A nanobody against a Parcubacteria ferredoxin-type domain

The starting design was a 119-residue nanobody that sat with all three CDRs against a 4Fe-4S ferredoxin-type domain-containing protein from the Parcubacteria group. All structures and binding outcomes here were predicted by computation, and none was measured. Residues are numbered sequentially along each chain, not by an antibody scheme.

Target: MAKYKILHFRDRCIGCGSCVAVCEKYWEMKEDGLSHLKGSKLQKGADETTYELELDDPECNIYAQDVCPVQIIKVKNNN

Starting design: QVQLVESGGGLVQAGGSLRLSCAASGSVSSILRMGWYRQAPGKQRELVAAINALGYITYADSVKGRFTISRDNAKNTVYLQMNSLKPGDTAVYYCNLYQLSRGLVYEYWGQGTQVTVSS

Folding the sequences together gives this model.
């Protein structure tokens, strides 16, 4: 079981690109003008759809979380 | 408040070109992203092209190689050069802007400009 889960609430993304600038390893811009968490899987929630990626080390995703101006990138500990 | 003013739309024959402009005025602050969306009758509004504050540019697949977005930061203006126009490009084109002002994100839309491509 991976130690961390990276969450992307893509429906609220504004396409500013800050996450890509600090974390190109995991983030890219897509054709709809929004960012995408590479390798993430779509998860349908009760209120909101998320894209999720499990990692043992969040790496630059902690910076992506911090720079998102709408705060829709979350790094969660799975413990 | 920010106002977005589009210009440059019109009627053009297939294969022709148009250049759209969108100037942001008013209390413009830290622009996060500007772009162009379009909406044809009976269809959902779709992204055409966007450029963000970091210089990343995104195009819809349907316009790649034909349309070019550019920005004049001094004038808070974004442009869309539309070449090799096709009847399928017919739509109302809307300017969109996101800005960060005192820690909050604000979204603005223009009134739209009609582009009609005749066959």
């Amino acid at each position: 079981m991976a130690k961390y889960k990276i969450l992307h609430f893509r429906d609220r993304c504004i396409g500013c690109g800050s996450c890509v600038a600090v974390c190109e390893k995991y983030w890219e811009m897509k054709e709809d003008g929004l960012s995408h968490l590479k390798g993430s899987k779509l998860q349908k929630g009760a209120d909101e759809t998320t894209y999720e990626l499990e990692l043992d080390d969040p790496e630059c995703n902690i910076y992506a979380q911090d720079v998102c101006p709408v705060q829709i990138i979350k790094v969660k500990n799975n413990n | 408040q920010v106002q977005l003013v589009e210009s440059g739309g019109g009627l053009v024959q297939a294969g022709g070109s148009l250049r759209l402009s969108c100037a942001a005025s008013g209390s413009v602050s830290s622009i996060l992203r500007m772009g162009w969306y379009r909406q044809a009758p009976g269809k959902q509004r779709e992204l055409v092209a966007a450029i963000n504050a970091l210089g990343y540019i995104t195009y819809a697949d349907s316009v790649k190689g034909r349309f070019t977005i550019s920005r004049d930061n001094a004038k808070n203006t974004v442009y869309l050069q539309m070449n090799s126009l096709k009847p399928g490009d017919t739509a109302v084109y809307y300017c969109n802007l996101y800005q960060l002002s005192r820690g909050l994100v604000y979204e603005y839309w223009g009134q739209g400009t009609q582009v009609t491509v005749s066959s």

In CDR2, Asn52 hydrogen-bonded to the backbone of target Gly15 and Cys16, and Leu54 touched target Ala21. Binder Tyr56 lay against target Val20 and Met29 and hydrogen-bonded to Glu24, while binder Thr58 met target Glu31 and Gly33. In CDR1, Leu32 reached target Ile14 and Pro69, and Arg33 touched target Gly15. CDR3 set Tyr98 against target Ile14 and Val105 against target Pro69 and Val70. In the framework, Leu47 met target Asp32, and Asp61 sat near the like-charged target Glu31.

Each design below carried one or two swaps in the binder and was compared with the parent sequence, meaning the best design up to that point.

The first design paired p.Leu32Pro with p.Val105His and was predicted to destabilize the complex greatly. Both original residues had supplied nonpolar contact around target Pro69, and the variant could not be placed reliably. Proline restricts the backbone and histidine is larger and more polar than valine, so either could have been responsible.

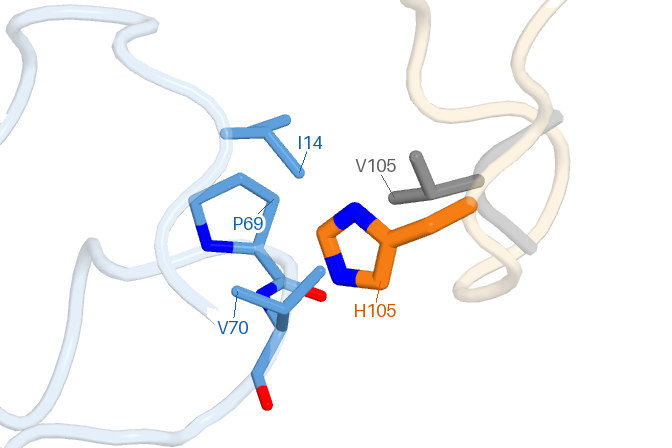
The p.Val105His swap, laid onto the parent pose near target Ile14, Pro69 and Val70, with the old side chain gray, the new one orange and target residues blue. Dashes in these pictures mark polar contacts in a single prediction; the text follows the consensus of the predictions, so the two can differ.

With p.Asn52Trp, predicted binding was sharply reduced. Asparagine's small amide had bonded to the backbone of target Gly15 and Cys16, whereas tryptophan gave no trustworthy pose. Its large ring probably could not fit so close to the target's main chain.

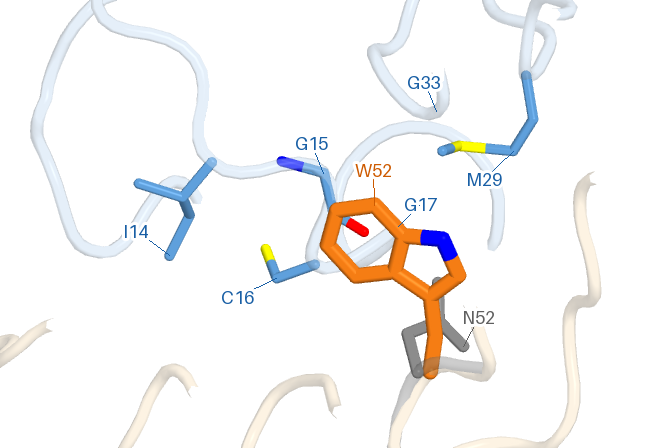
The p.Asn52Trp swap, laid onto the parent pose beside target Gly15, Cys16 and Gly17.

Together, p.Ala53Ile and p.Tyr56Phe were predicted to strengthen binding greatly. In CDR2, alanine had only grazed target Cys16, but isoleucine lay along Cys16, Gly17 and Ser18 and made a backbone-to-backbone hydrogen bond with Cys16. Phe56 gave up the bond to target Glu24 and rested on Met29 and Lys30. Binder Leu54 gained target Val20 and Met29, while binder Leu32 left target Ile14. A closer CDR2 fit was a plausible explanation, though this design could not separate the swaps. Both entered the parent sequence.

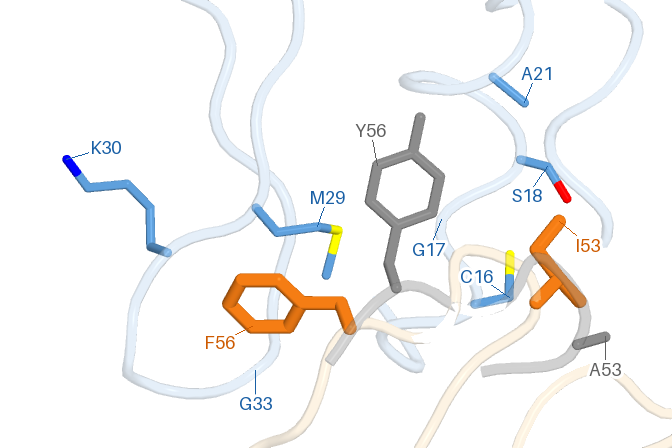
The p.Ala53Ile and p.Tyr56Phe swaps with target Cys16, Gly17, Ser18, Met29 and Lys30.

The combination of p.Ile53His and p.Val105Met was strongly disfavored by the calculation. It replaced the branched side chains on target Cys16 to Ser18 and on target Pro69 and Val70 with a polar ring and a longer, flexible chain. No dependable pose emerged, leaving the cause unresolved.

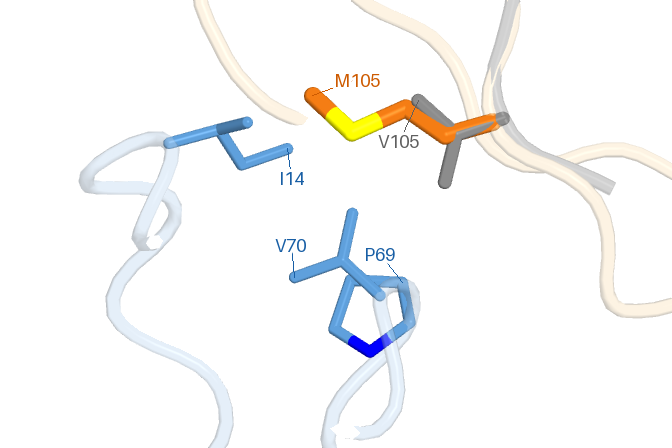
The p.Val105Met swap, laid onto the parent pose near target Pro69 and Val70.

The swap p.Leu32Ile in CDR1 was predicted to diminish binding substantially. Isoleucine touched target Cys16 and Pro69 just as leucine had. Binder Arg33 gained a backbone bond to target Ile14, but binder Ile53 lost its packing against Cys16. Branching nearer the backbone may have disturbed that fit, although these modest changes did not fully explain so large an effect.

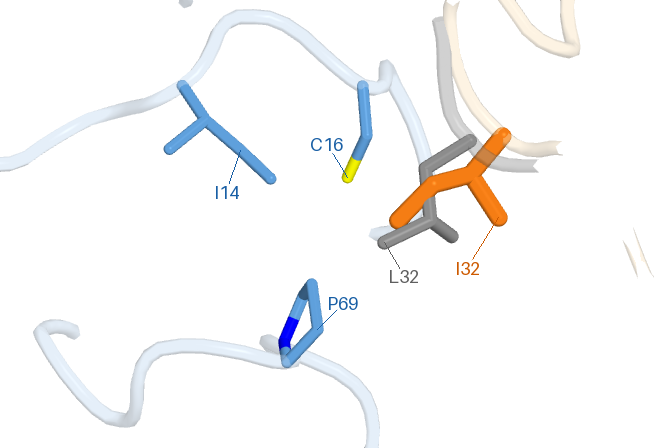
The p.Leu32Ile swap with target Ile14, Cys16 and Pro69.

After p.Tyr98Trp in CDR3, predicted binding was essentially unchanged. Either ring lay against target Ile14, and the larger one found no new partner. The parent sequence kept tyrosine.

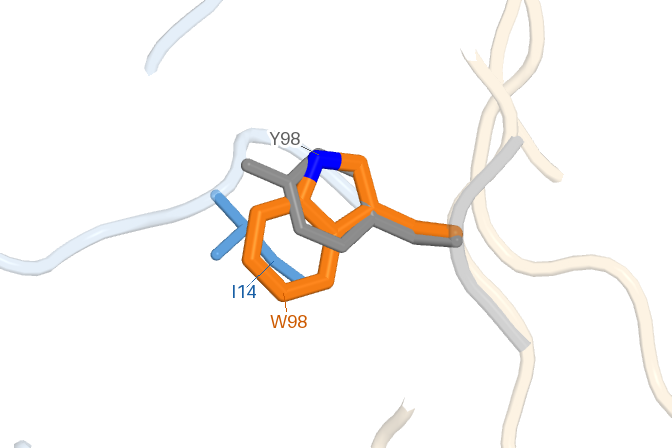
The p.Tyr98Trp swap beside target Ile14.

A design carrying p.Asn52Thr was predicted to weaken binding greatly. Threonine kept the hydrogen bond to the backbone of target Cys16 but lost the one to Gly15, and neighboring binder Ile53 lost both its bond and its packing with Cys16. New contacts from CDR1 to target Ile14 did not compensate. Being small and polar was apparently insufficient, and the reach of asparagine's amide seemed to matter.

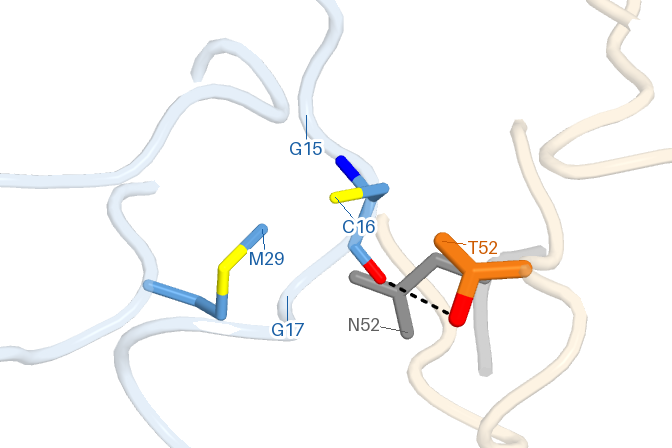
The p.Asn52Thr swap with target Gly15, Cys16 and Gly17.

The calculation heavily disfavored p.Leu32Thr combined with p.Asn52Ile. The pose shifted: Thr32 left target Pro69 and bonded to the Cys16 backbone, while Ile52, whose side chain cannot hydrogen-bond, moved to target Met29 and Gly33. Binder Ile53 lost target Cys16 and Ser18. Although binder Arg33 gained bonds to the target backbone, the CDR2 arrangement had come apart, and neither swap could be blamed alone.

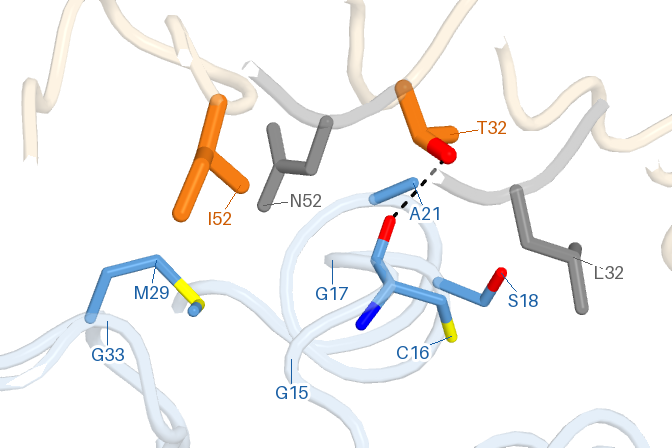
The p.Leu32Thr and p.Asn52Ile swaps with target Gly15, Cys16, Gly17, Met29 and Gly33.

In CDR2, p.Leu54Ile was predicted to boost binding. Leucine had touched target Gly17, Val20, Ala21 and Met29, and isoleucine kept all but Met29. The contacts alone did not explain the gain, though the branched shape may have suited the helical surface at Val20 and Ala21. Ile54 joined the parent sequence.

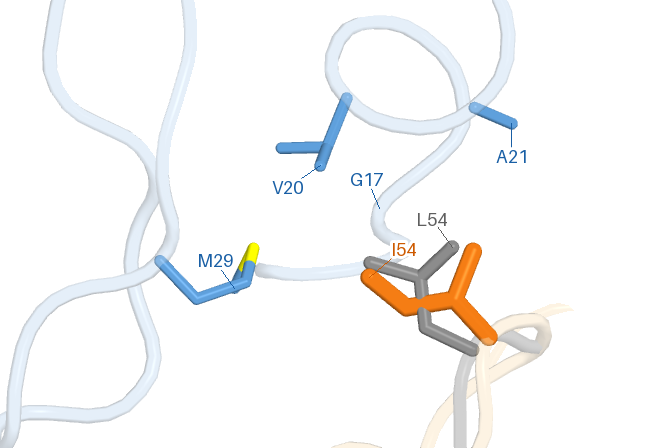
The p.Leu54Ile swap with target Gly17, Val20, Ala21 and Met29.

Predicted binding stayed about level with p.Phe56Tyr. The ring still rested on target Met29 and Lys30, and the restored hydroxyl bonded to the Lys30 backbone, perhaps only replacing a bond to water. This indifference suggested that Ile53 had driven the earlier paired gain, although the background now differed. Phenylalanine stayed.

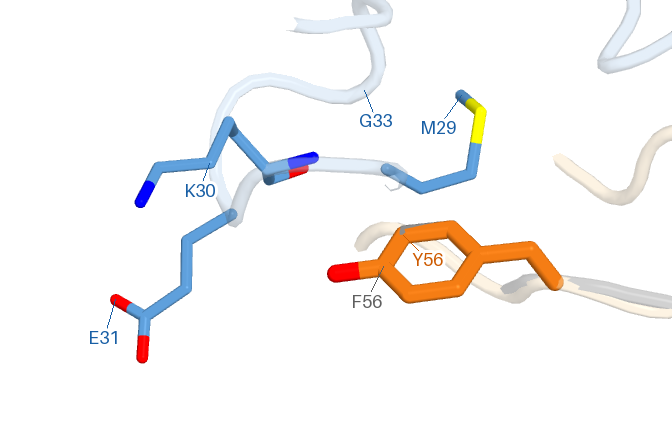
The p.Phe56Tyr swap with target Met29 and Lys30.

A design with p.Asn52His and p.Val105Leu was predicted to destabilize the complex severely. In the parent, Asn52 bonded to target Gly15 and touched Cys16, and Val105 met target Pro69 and Val70. With both enlarged, the binder's placement became uncertain. The other results at position 52 made histidine a suspect, but leucine was not tested separately.

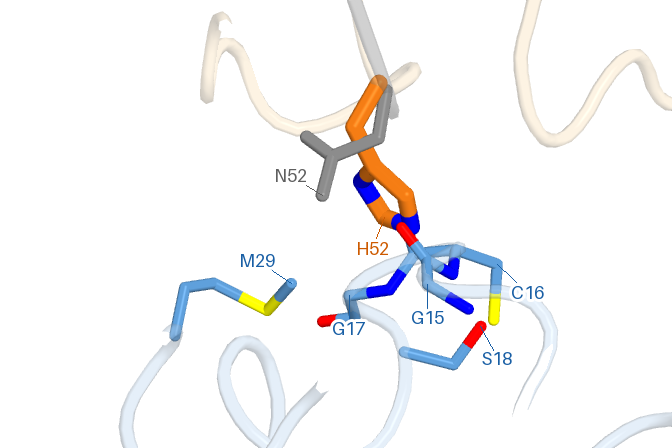
The p.Asn52His swap, laid onto the parent pose near target Gly15, Cys16 and Gly17.

For p.Phe56Arg with p.Leu100Val, predicted binding was greatly reduced. Arginine kept contact with target Met29 but lost Lys30, while CDR3 position 100 only brushed target Pro69 before and after. Trading a flat ring for a flexible, positive chain near a lysine seemed the likelier cause, though it was not isolated.

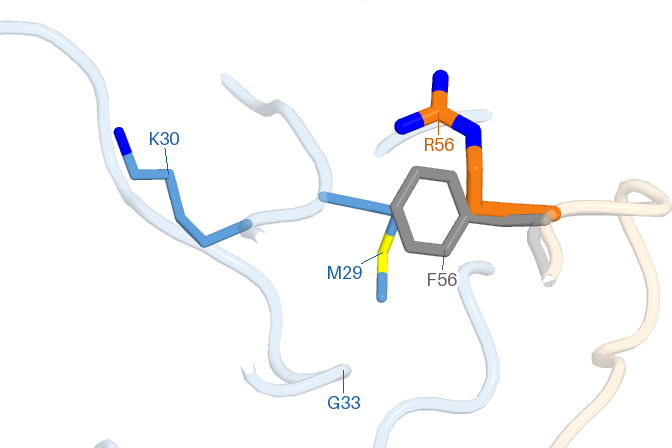
The p.Phe56Arg swap with target Met29, Lys30 and Gly33.

On its own, p.Leu32Phe was predicted to weaken binding by a wide margin. The ring kept target Cys16 and Pro69 and added Ile14, but binder Ile53 lost target Ser18. As with isoleucine here, a different shape in CDR1 may have unsettled CDR2.

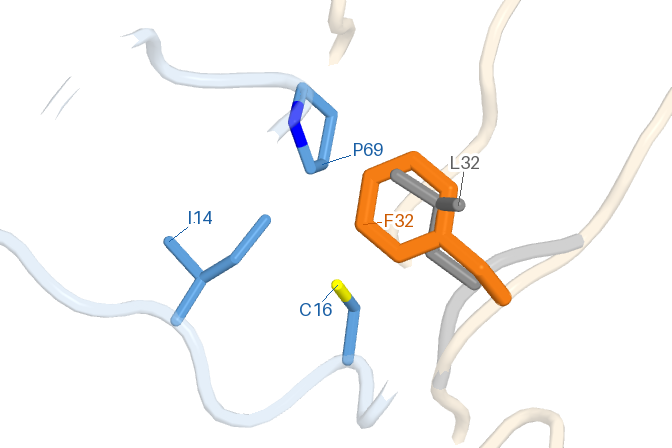
The p.Leu32Phe swap with target Ile14, Cys16 and Pro69.

The swap p.Thr58Pro in CDR2 was predicted to stabilize the complex. Proline touched target Gly33 as threonine had, and binder Arg33 gained a hydrogen bond to the backbone of target Ile14. That bond had also appeared in disfavored designs, so it was an incomplete explanation. Proline may have helped by holding the backbone in a suitable shape, and it was carried into the parent sequence.

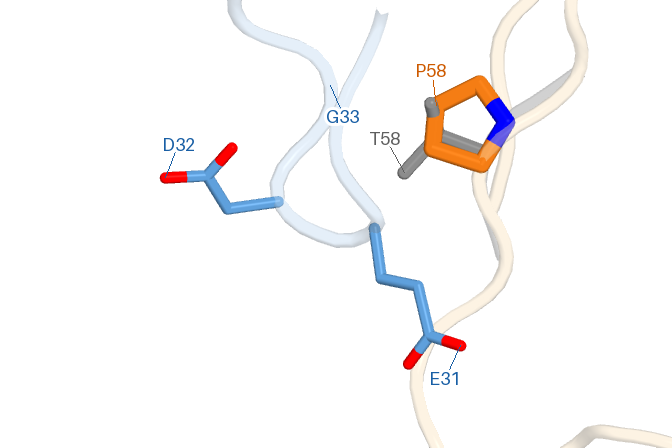
The p.Thr58Pro swap with target Glu31, Asp32 and Gly33.

The design with p.Tyr98Phe left predicted binding much as it was. Contact with target Ile14 survived removal of the hydroxyl, suggesting that the ring provided what this site needed. Tyrosine was retained.

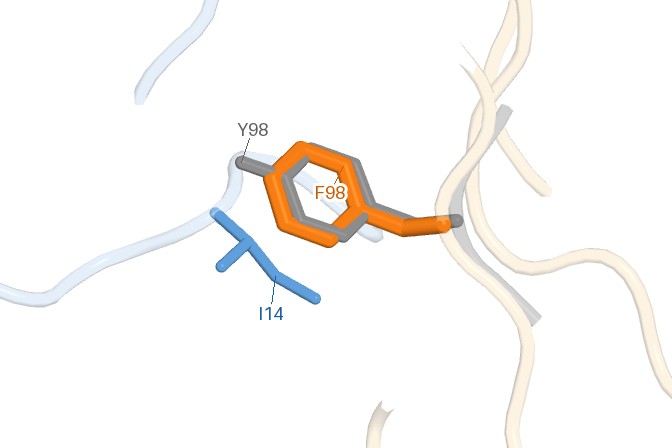
The p.Tyr98Phe swap beside target Ile14.

Tried with Pro58 in place, p.Phe56Tyr was neither favored nor disfavored by the calculation. Tyrosine again lay on target Met29 and Lys30 and bonded to the Lys30 backbone without evident benefit. The parent sequence was unchanged.

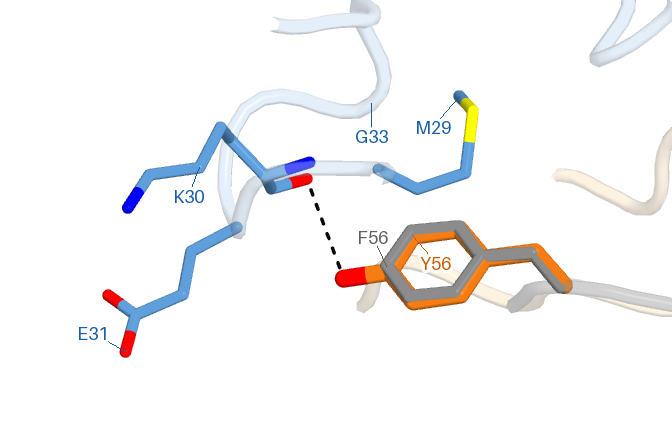
The p.Phe56Tyr swap with target Met29, Lys30 and Glu31.

Pairing p.Leu32Val with p.Phe56Tyr was predicted to diminish binding. The shorter valine kept target Cys16 but no longer reached Pro69, and framework Lys64 lost a salt bridge with target Glu31. Tyr56 bonded to the target Lys30 backbone as before. Since that swap alone had been neutral in this same parent, valine was the probable cause, and neither was kept.

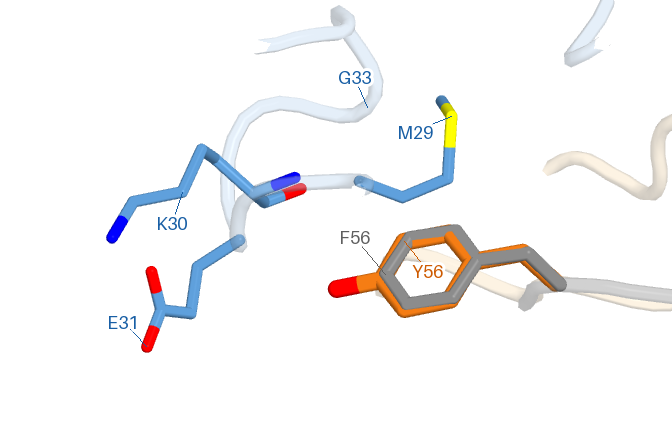
The p.Phe56Tyr swap with target Met29, Lys30 and Gly33.

The best design overall carried p.Ala53Ile, p.Leu54Ile, p.Tyr56Phe and p.Thr58Pro, all in CDR2. Its interface was modelled with confidence, and its predicted binding was greatly improved over the start.

Final design: QVQLVESGGGLVQAGGSLRLSCAASGSVSSILRMGWYRQAPGKQRELVAAINIIGFIPYADSVKGRFTISRDNAKNTVYLQMNSLKPGDTAVYYCNLYQLSRGLVYEYWGQGTQVTVSS

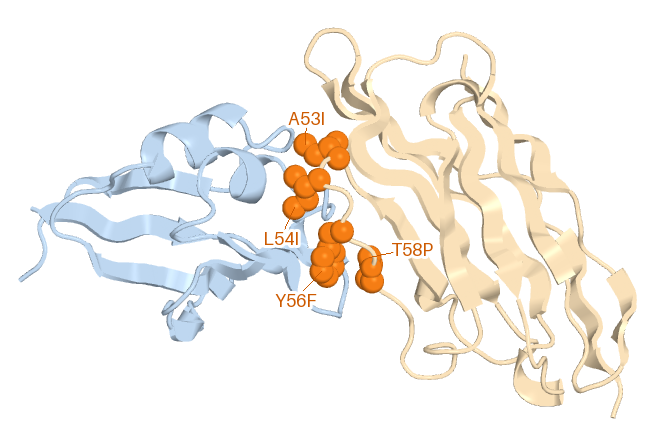
The whole final complex, with the target pale blue, the binder pale orange and the side chains that differ from the start as orange spheres.

For this target, the predictions favor a CDR2 fitted closely to the stretch from target Ile14 to Ala21. They favor asparagine at binder position 52 to bond with the target backbone, isoleucine at 53 along target Cys16 to Ser18, and isoleucine at 54 against target Val20 and Ala21. Phenylalanine or tyrosine at 56 suits target Met29 and Lys30, and proline at 58 suits the contact with target Gly33. Outside CDR2, they favor leucine at 32 spanning target Cys16 and Pro69, and accept any of the aromatic rings tried at 98 against target Ile14. Valine at 105, on target Pro69 and Val70, is the cautious choice, since its replacements were disfavored but always came with another swap. The predictions argue against replacing binder Asn52 or Leu32, even conservatively, and less firmly against histidine at 53 or arginine at 56. Above all, they disfavor new contacts that come at the expense of the CDR2 fit around target Cys16.